# Design review: a minibinder for a RelE/ParE family toxin

The target is a type II toxin-antitoxin system RelE/ParE family toxin from Sphingomonadaceae, or possibly one domain of it: MTVGYVLSAAAEADLRDIIRYTRRQWGDTQTRAYIAKLQCGIESVSAGQGVFRDMTALYPGLRMVHCEHHFIFCLPRAKAPALVVAMFHERMDLMTRVADRLK

The starting design is an 89-residue minibinder: DPIEEFLELSEDEMFKEMRPFVQEILEKMKSMSEEERREYVERILEILYEYYKKEYRYGSMFLMMALRARMKKNGFNTDVFKEFVKKNQ

Predicted structure:
Amino acid sequence: MTVGYVLSAAAEADLRDIIRYTRRQWGDTQTRAYIAKLQCGIESVSAGQGVFRDMTALYPGLRMVHCEHHFIFCLPRAKAPALVVAMFHERMDLMTRVADRLK
Amino acid sequence: DPIEEFLELSEDEMFKEMRPFVQEILEKMKSMSEEERREYVERILEILYEYYKKEYRYGSMFLMMALRARMKKNGFNTDVFKEFVKKNQ
Repeated sequence: MTVGYVLSAAAEADLRDIIRYTRRQWGDTQTRAYIAKLQCGIESVSAGQGVFRDMTALYPGLRMVHCEHHFIFCLPRAKAPALVVAMFHERMDLMTRVADRLK
Repeated sequence: DPIEEFLELSEDEMFKEMRPFVQEILEKMKSMSEEERREYVERILEILYEYYKKEYRYGSMFLMMALRARMKKNGFNTDVFKEFVKKNQ
């Protein structure tokens, strides 16, 4: 198993919130399926494969993928796994949340 | 109107053109007073937010975010963004 990414502490908290919310709404089986789709999206954007947006306008080298109902932001690193910095629901107020993560 | 022309682009083209477009906005702002700059940015935000809310054009949301980030990096006052967020929450 090759892991091409790591989650920041903040992104880990985001994932825990997503799991909690989806489990409450749809139960364990649908939550596991949803999280698997997000993981595939993270793996793809971390490897620079598949469809992702170049978000350098926001921060140098930042990548974003819109996977299911979440935006996933990551920073590739030259000699380390890509760093996932945020996983925000598409309906959240992104204007302040993303900026706060990239300070 | 450059903002309206930008908003006619496809989502893919918006993301490709976002960086040079933000730079163009910053260059135009250099010739403005602080009051003119604030008014200019406030008008941009109103247009972009309307597009985002009506059309779910995420490119317009990300343009707002990119503009704020680049203004701050270049030493421009960004209080208008805080005021705008409060007004629309």

The target site combines a loop from Arg53 to Leu58, strand residues Met64, His66, Phe71 and Phe73, a loop bearing Glu90 and Arg91, and a helix carrying Leu94, Met95, Val98 and Ala99. The binder meets it mainly through helices 2 and 4.

All structures and binding changes here come from computer modelling, and none is measured. Each round makes one binder substitution and compares it with the working design, the best so far.

## Round 1: arginine 68 to asparagine

Binder Arg68, in helix 4, only grazes target Met95 and Ala99. Asparagine is predicted to weaken binding sharply. No reliable pose emerges, a larger effect than such light contacts explain.

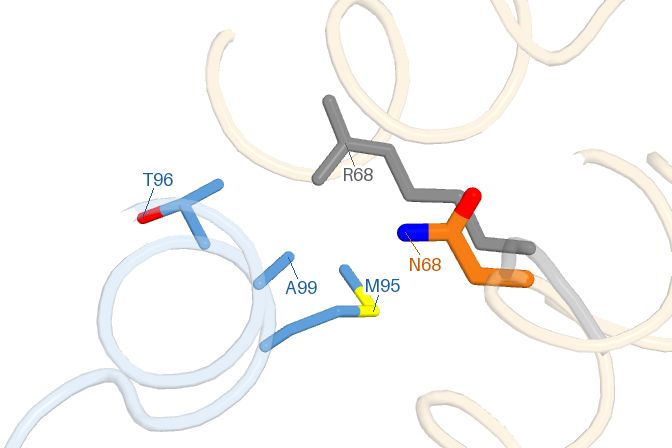
Arginine 68 to asparagine, overlaid on the earlier pose near target Met95 and Ala99, with the old side chain gray, the new one orange and target residues blue. Each close-up shows one of several predicted models, with close polar atoms joined by dashes; the text follows the consensus of the predictions, so the two can differ.

## Round 2: methionine 65 to isoleucine

Met65, in binder helix 4, nestles among target Leu58, Leu94, Met95 and Val98. With isoleucine, the modelled interface deteriorates severely and the binder's placement becomes uncertain. This hydrophobic patch may need methionine's reach and flexibility, which a shorter, branched chain lacks.

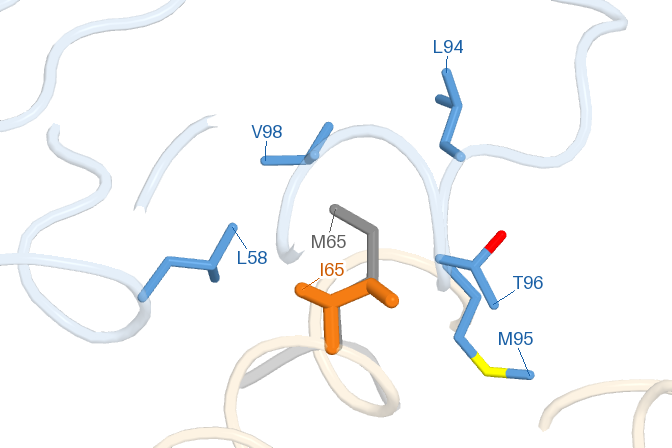
Methionine 65 to isoleucine, overlaid on the earlier pose among target Leu58, Leu94, Met95 and Val98.

## Round 3: glutamate 11 to aspartate

Glu11, in binder helix 2, brushes target Arg53. Shortening it to aspartate is predicted to impair binding greatly, leaving no dependable pose. The charge is unchanged and the contact was marginal, so the cause is unclear.

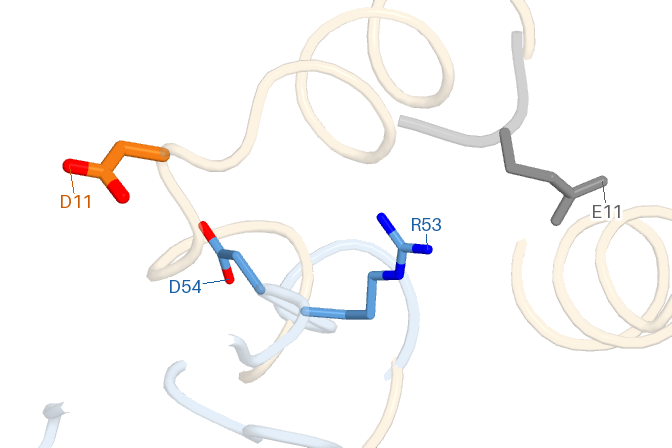
Glutamate 11 to aspartate, overlaid on the earlier pose near target Arg53 and Asp54.

## Round 4: tyrosine 58 to phenylalanine

Binder Tyr58, in helix 4, rests against target His66 and Phe71. Phenylalanine is predicted to diminish binding steeply. The complex cannot be placed with confidence, and since only the hydroxyl is removed, that polar tip probably matters.

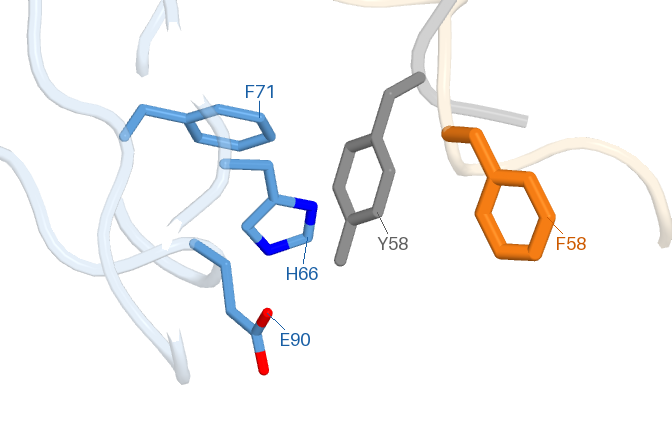
Tyrosine 58 to phenylalanine, overlaid on the earlier pose beside target His66, Phe71 and Glu90.

## Round 5: arginine 68 to methionine

Binder Arg68, lightly touching target Met95 and Ala99, now becomes methionine. The modelled interface deteriorates badly, with no trustworthy pose. Neither a short polar chain nor a long nonpolar one replaces arginine, suggesting a role for its charged, hydrogen-bonding end.

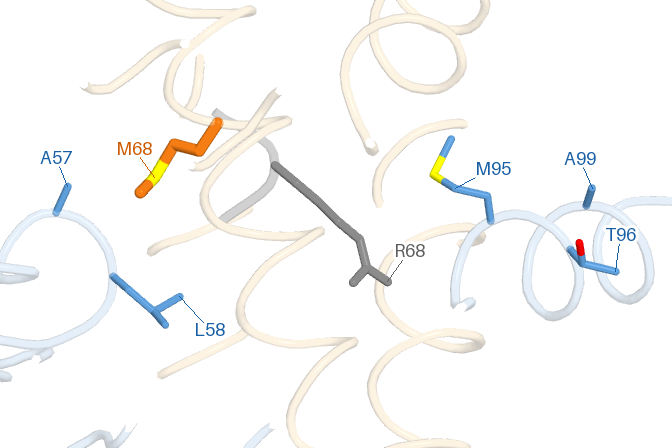
Arginine 68 to methionine, with target Ala57, Leu58, Met95 and Ala99.

## Round 6: phenylalanine 84 to methionine

Phe84, in binder helix 5, has no persistent contact with the target. Methionine here is predicted to weaken binding greatly, and the pose is unresolved. Interface contacts cannot account for this, though the ring may support the binder's own fold.

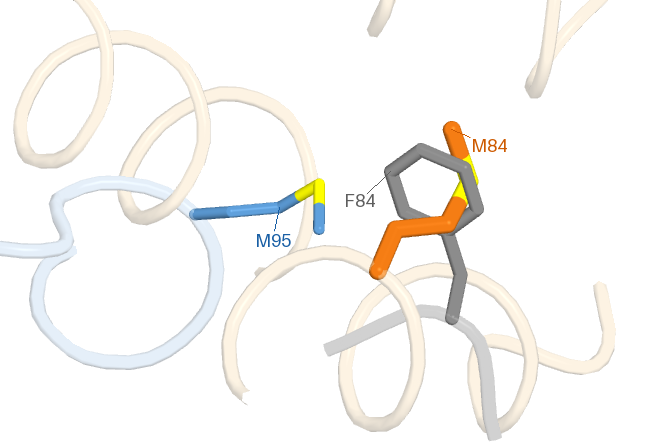
Phenylalanine 84 to methionine, overlaid on the earlier pose with target Met95.

## Round 7: tyrosine 56 to arginine

Tyr56, in a binder loop, lies against target Arg91. Arginine is predicted to strengthen binding, and this variant becomes the working design.

Arg56 keeps the packing against Arg91 and hydrogen-bonds to the backbone of target Glu90, while binder Phe62 gains contact with target Leu94. These additions plausibly outweigh the cost of bringing like charges together.

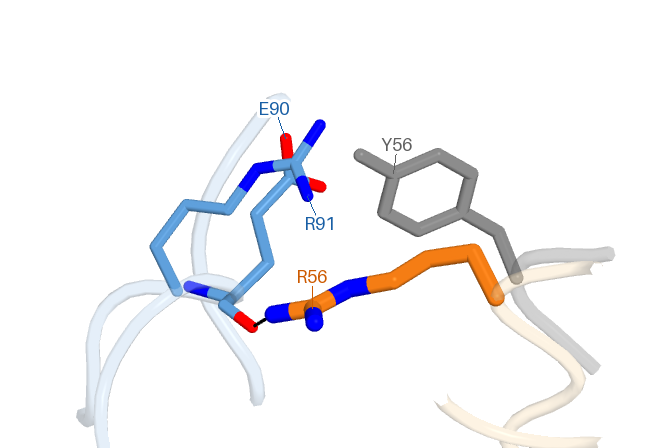
Tyrosine 56 to arginine, beside target Glu90 and Arg91.

## Round 8: phenylalanine 62 to leucine

Phe62, in binder helix 4, fills a hydrophobic pocket formed by target Met55, Leu58, Met64, Phe71, Phe73 and Leu94. Leucine is predicted to impair binding severely. No credible pose remains, perhaps because the smaller side chain underfills the pocket and loses aromatic packing.

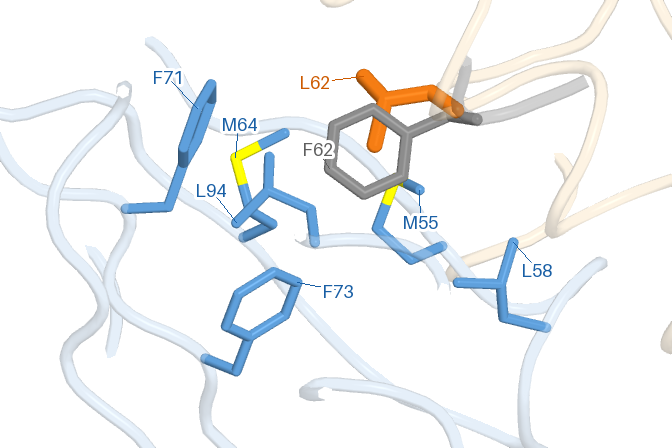
Phenylalanine 62 to leucine, overlaid on the earlier pose among target Met55, Met64, Phe71 and Phe73.

## Round 9: tyrosine 58 to aspartate

In the working design, binder Tyr58 contacts target His66, Phe71, Glu90 and Leu94, and hydrogen-bonds to the Glu90 backbone. With aspartate, the modelled interface deteriorates sharply.

Asp58 hydrogen-bonds to His66 and still touches Phe71, but misses Glu90 and Leu94. Binder Met18 gains target Ala57, while binder Met61 loses target Met95 and binder Phe62 loses Leu94. The new bond seems a poor trade for tyrosine's ring and reach.

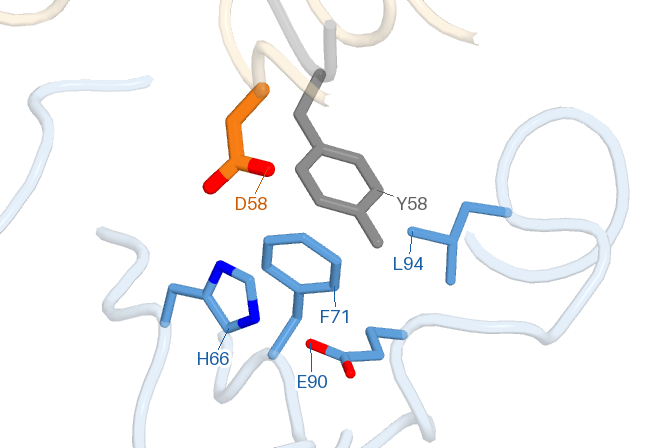
Tyrosine 58 to aspartate, with target His66, Phe71, Glu90 and Leu94.

## Round 10: arginine 70 to glutamine

Arg70, in binder helix 4, makes only glancing contact with target Ala57. Glutamine is predicted to boost binding and joins Arg56 in the working design.

Gln70 packs against Ala57 and hydrogen-bonds to its backbone. The shorter, neutral amide probably fits this loop more closely than arginine can.

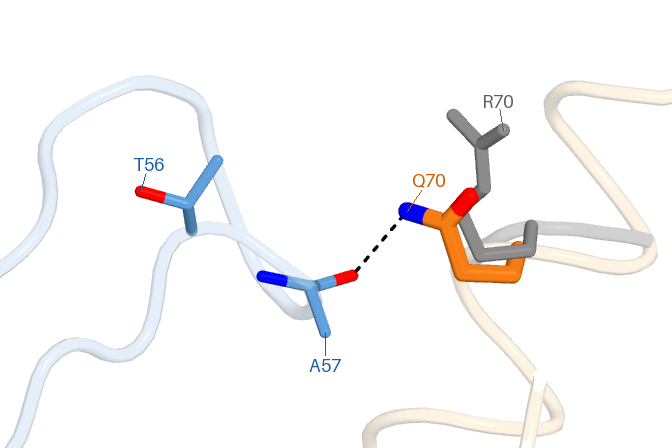
Arginine 70 to glutamine, beside target Thr56 and Ala57.

## Round 11: tyrosine 58 to glutamate

Binder Tyr58 now sits against target His66, Phe71 and Glu90. Glutamate is predicted to diminish binding greatly.

Like aspartate, it hydrogen-bonds to His66 and touches Phe71 but loses Glu90. Binder Met61 gains target Leu94, but binder Arg19 loses its salt bridge to target Asp54, and binder Phe62 loses target Leu58. Together, the substitutions at 58 suggest that both ring and hydroxyl are needed.

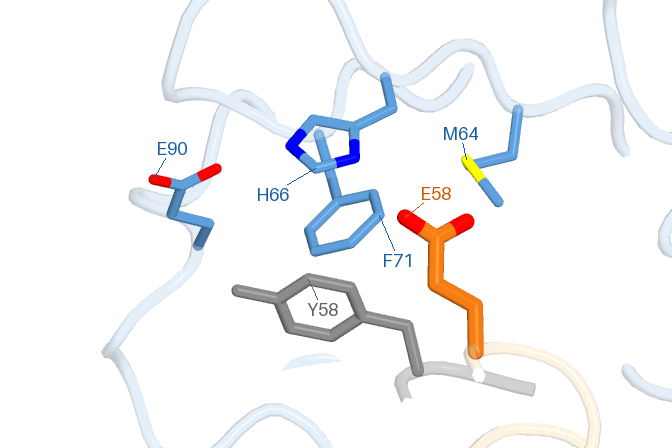
Tyrosine 58 to glutamate, with target Met64, His66, Phe71 and Glu90.

## Round 12: arginine 19 to glutamate

Arg19, in binder helix 2, forms a salt bridge with target Asp54 and leans on target Thr56. Reversing its charge leaves predicted binding essentially unchanged, and the working design keeps arginine. Glu19 makes no lasting target contact, so the bridge apparently contributes little.

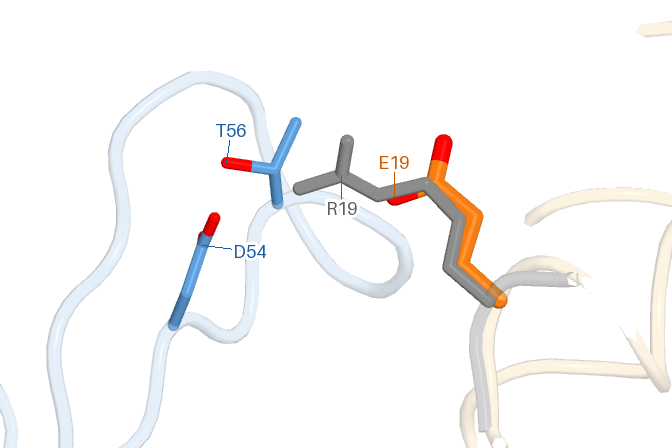
Arginine 19 to glutamate, near target Asp54 and Thr56.

## Round 13: methionine 65 to glutamate

Binder Met65 still contacts target Leu58, Leu94, Met95 and Val98. Glutamate is predicted to weaken binding drastically, with no convincing pose. Burying a charge among these nonpolar residues is likely costly, and the isoleucine result suggests shape matters too.

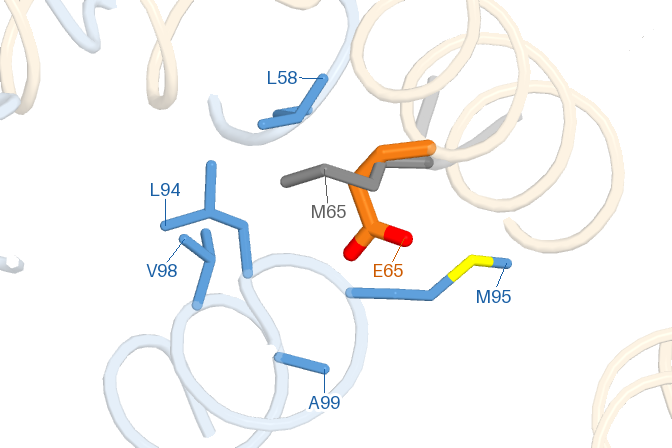
Methionine 65 to glutamate, overlaid on the earlier pose among target Leu58, Leu94, Met95 and Val98.

## Round 14: phenylalanine 62 to tryptophan

Binder Phe62 occupies the pocket of target Met55, Leu58, Met64, Phe71, Phe73 and Leu94. With tryptophan, the modelled interface deteriorates substantially.

Trp62 retains these neighbors except Leu58. Binder Val85 gains target Met95, but binder Tyr58 and Gln70 lose their packing against target Glu90 and Ala57, respectively. The larger ring may shift helix 4 out of its close fit.

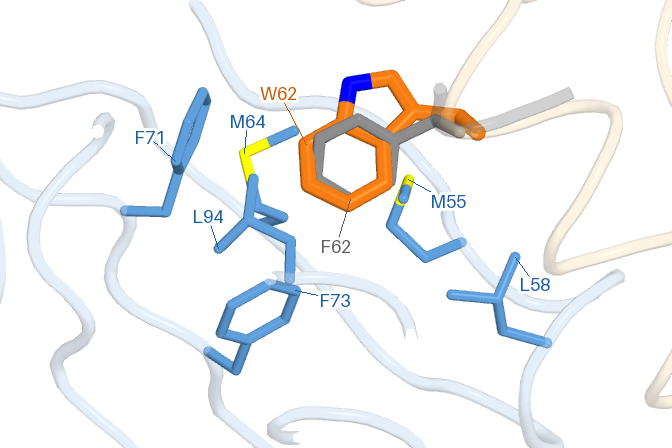
Phenylalanine 62 to tryptophan, among target Met55, Leu58, Met64, Phe71, Phe73 and Leu94.

## Round 15: aspartate 12 to glutamine

Asp12, in binder helix 2, forms a salt bridge with target Arg53. Glutamine is predicted to impair binding heavily. The pose becomes unreliable, suggesting that this charge pair helps position the binder.

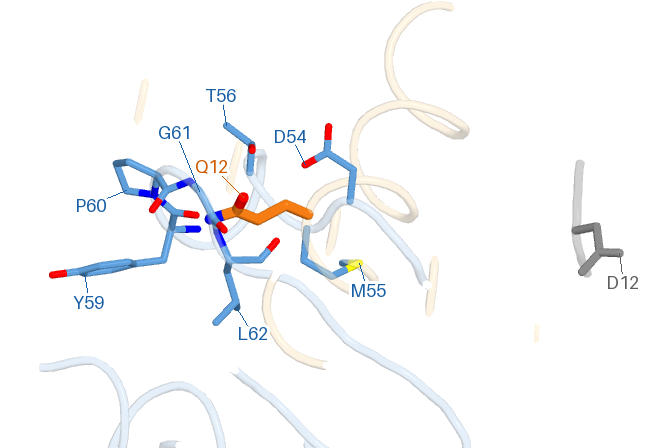
Aspartate 12 to glutamine, overlaid on the earlier pose with target Asp54, Met55, Thr56 and Tyr59.

## Round 16: phenylalanine 62 to alanine

The ring of binder Phe62, set between the target's strands and its Met55, Leu58 and Leu94, is cut back to a methyl group. This is predicted to diminish binding severely, and no firm pose is found. Alongside leucine and tryptophan, alanine points to a pocket sized for phenylalanine.

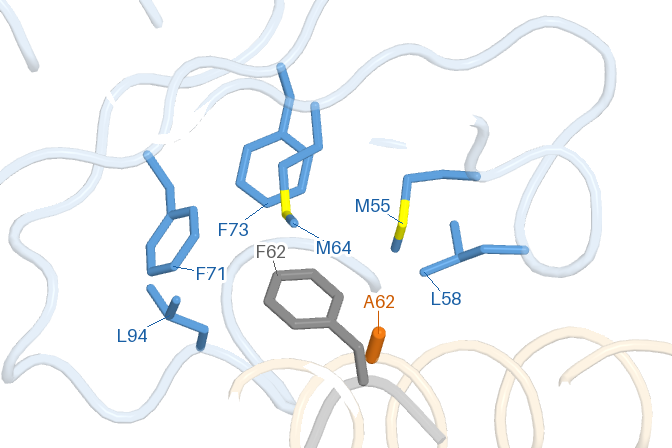
Phenylalanine 62 to alanine, among target Met55, Leu58, Met64, Phe71, Phe73 and Leu94.

## Round 17: arginine 56 to isoleucine

Binder Arg56 packs against target Arg91 despite their shared charge, though its Glu90 hydrogen bond is absent from this working design's model. Isoleucine is predicted to weaken binding greatly, leaving the placement uncertain. Both tyrosine and arginine offer a long side chain with a flat group that could stack on Arg91, which isoleucine lacks.

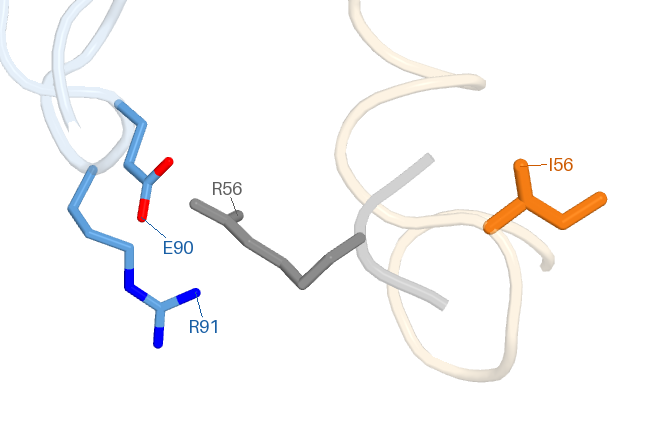
Arginine 56 to isoleucine, overlaid on the earlier pose beside target Glu90 and Arg91.

## The resulting design

The best design carries tyrosine 56 to arginine and arginine 70 to glutamine: DPIEEFLELSEDEMFKEMRPFVQEILEKMKSMSEEERREYVERILEILYEYYKKERRYGSMFLMMALRAQMKKNGFNTDVFKEFVKKNQ

It is predicted to bind far more strongly than the starting design, with a confidently modelled interface.

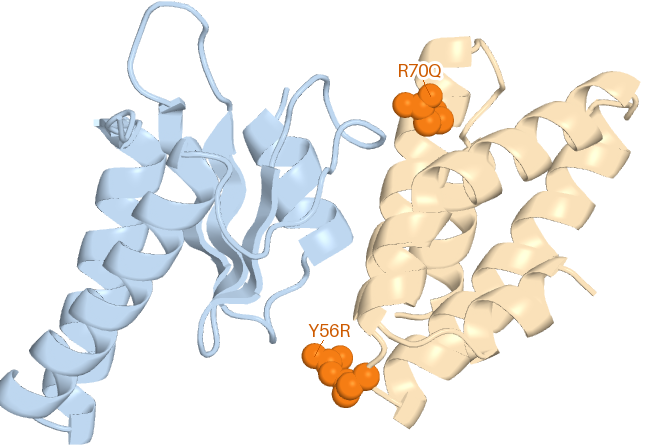
The final complex, with the target pale blue, the binder pale orange, and the substituted Arg56 and Gln70 side chains as orange spheres.

## What this target wants

The predictions favor a closely fitted hydrophobic center on binder helix 4. Phenylalanine at 62 suits the pocket around target Phe71 and Phe73, and methionine at 65 suits the patch around target Leu94 and Met95. Tyrosine at 58 supplies a ring and hydroxyl beside target His66 and Glu90. Binder Phe15, Met61, Met64 and Ala69 add packing but are untested.

Around that center, the modelling favors aspartate at 12 facing target Arg53, arginine at 56 against target Arg91, and glutamine at 70 reaching the target Ala57 backbone. It also favors arginine at 68, which hydrogen-bonds to the target Met95 backbone in the final model. Position 19 tolerates charge reversal.

The predictions argue against resizing the side chain at 62, branching at 56 or 65, acids at 58 or 65, and neutralizing 12 or 68. Binder Glu11 and Phe84 are also best retained, although their contacts do not explain why.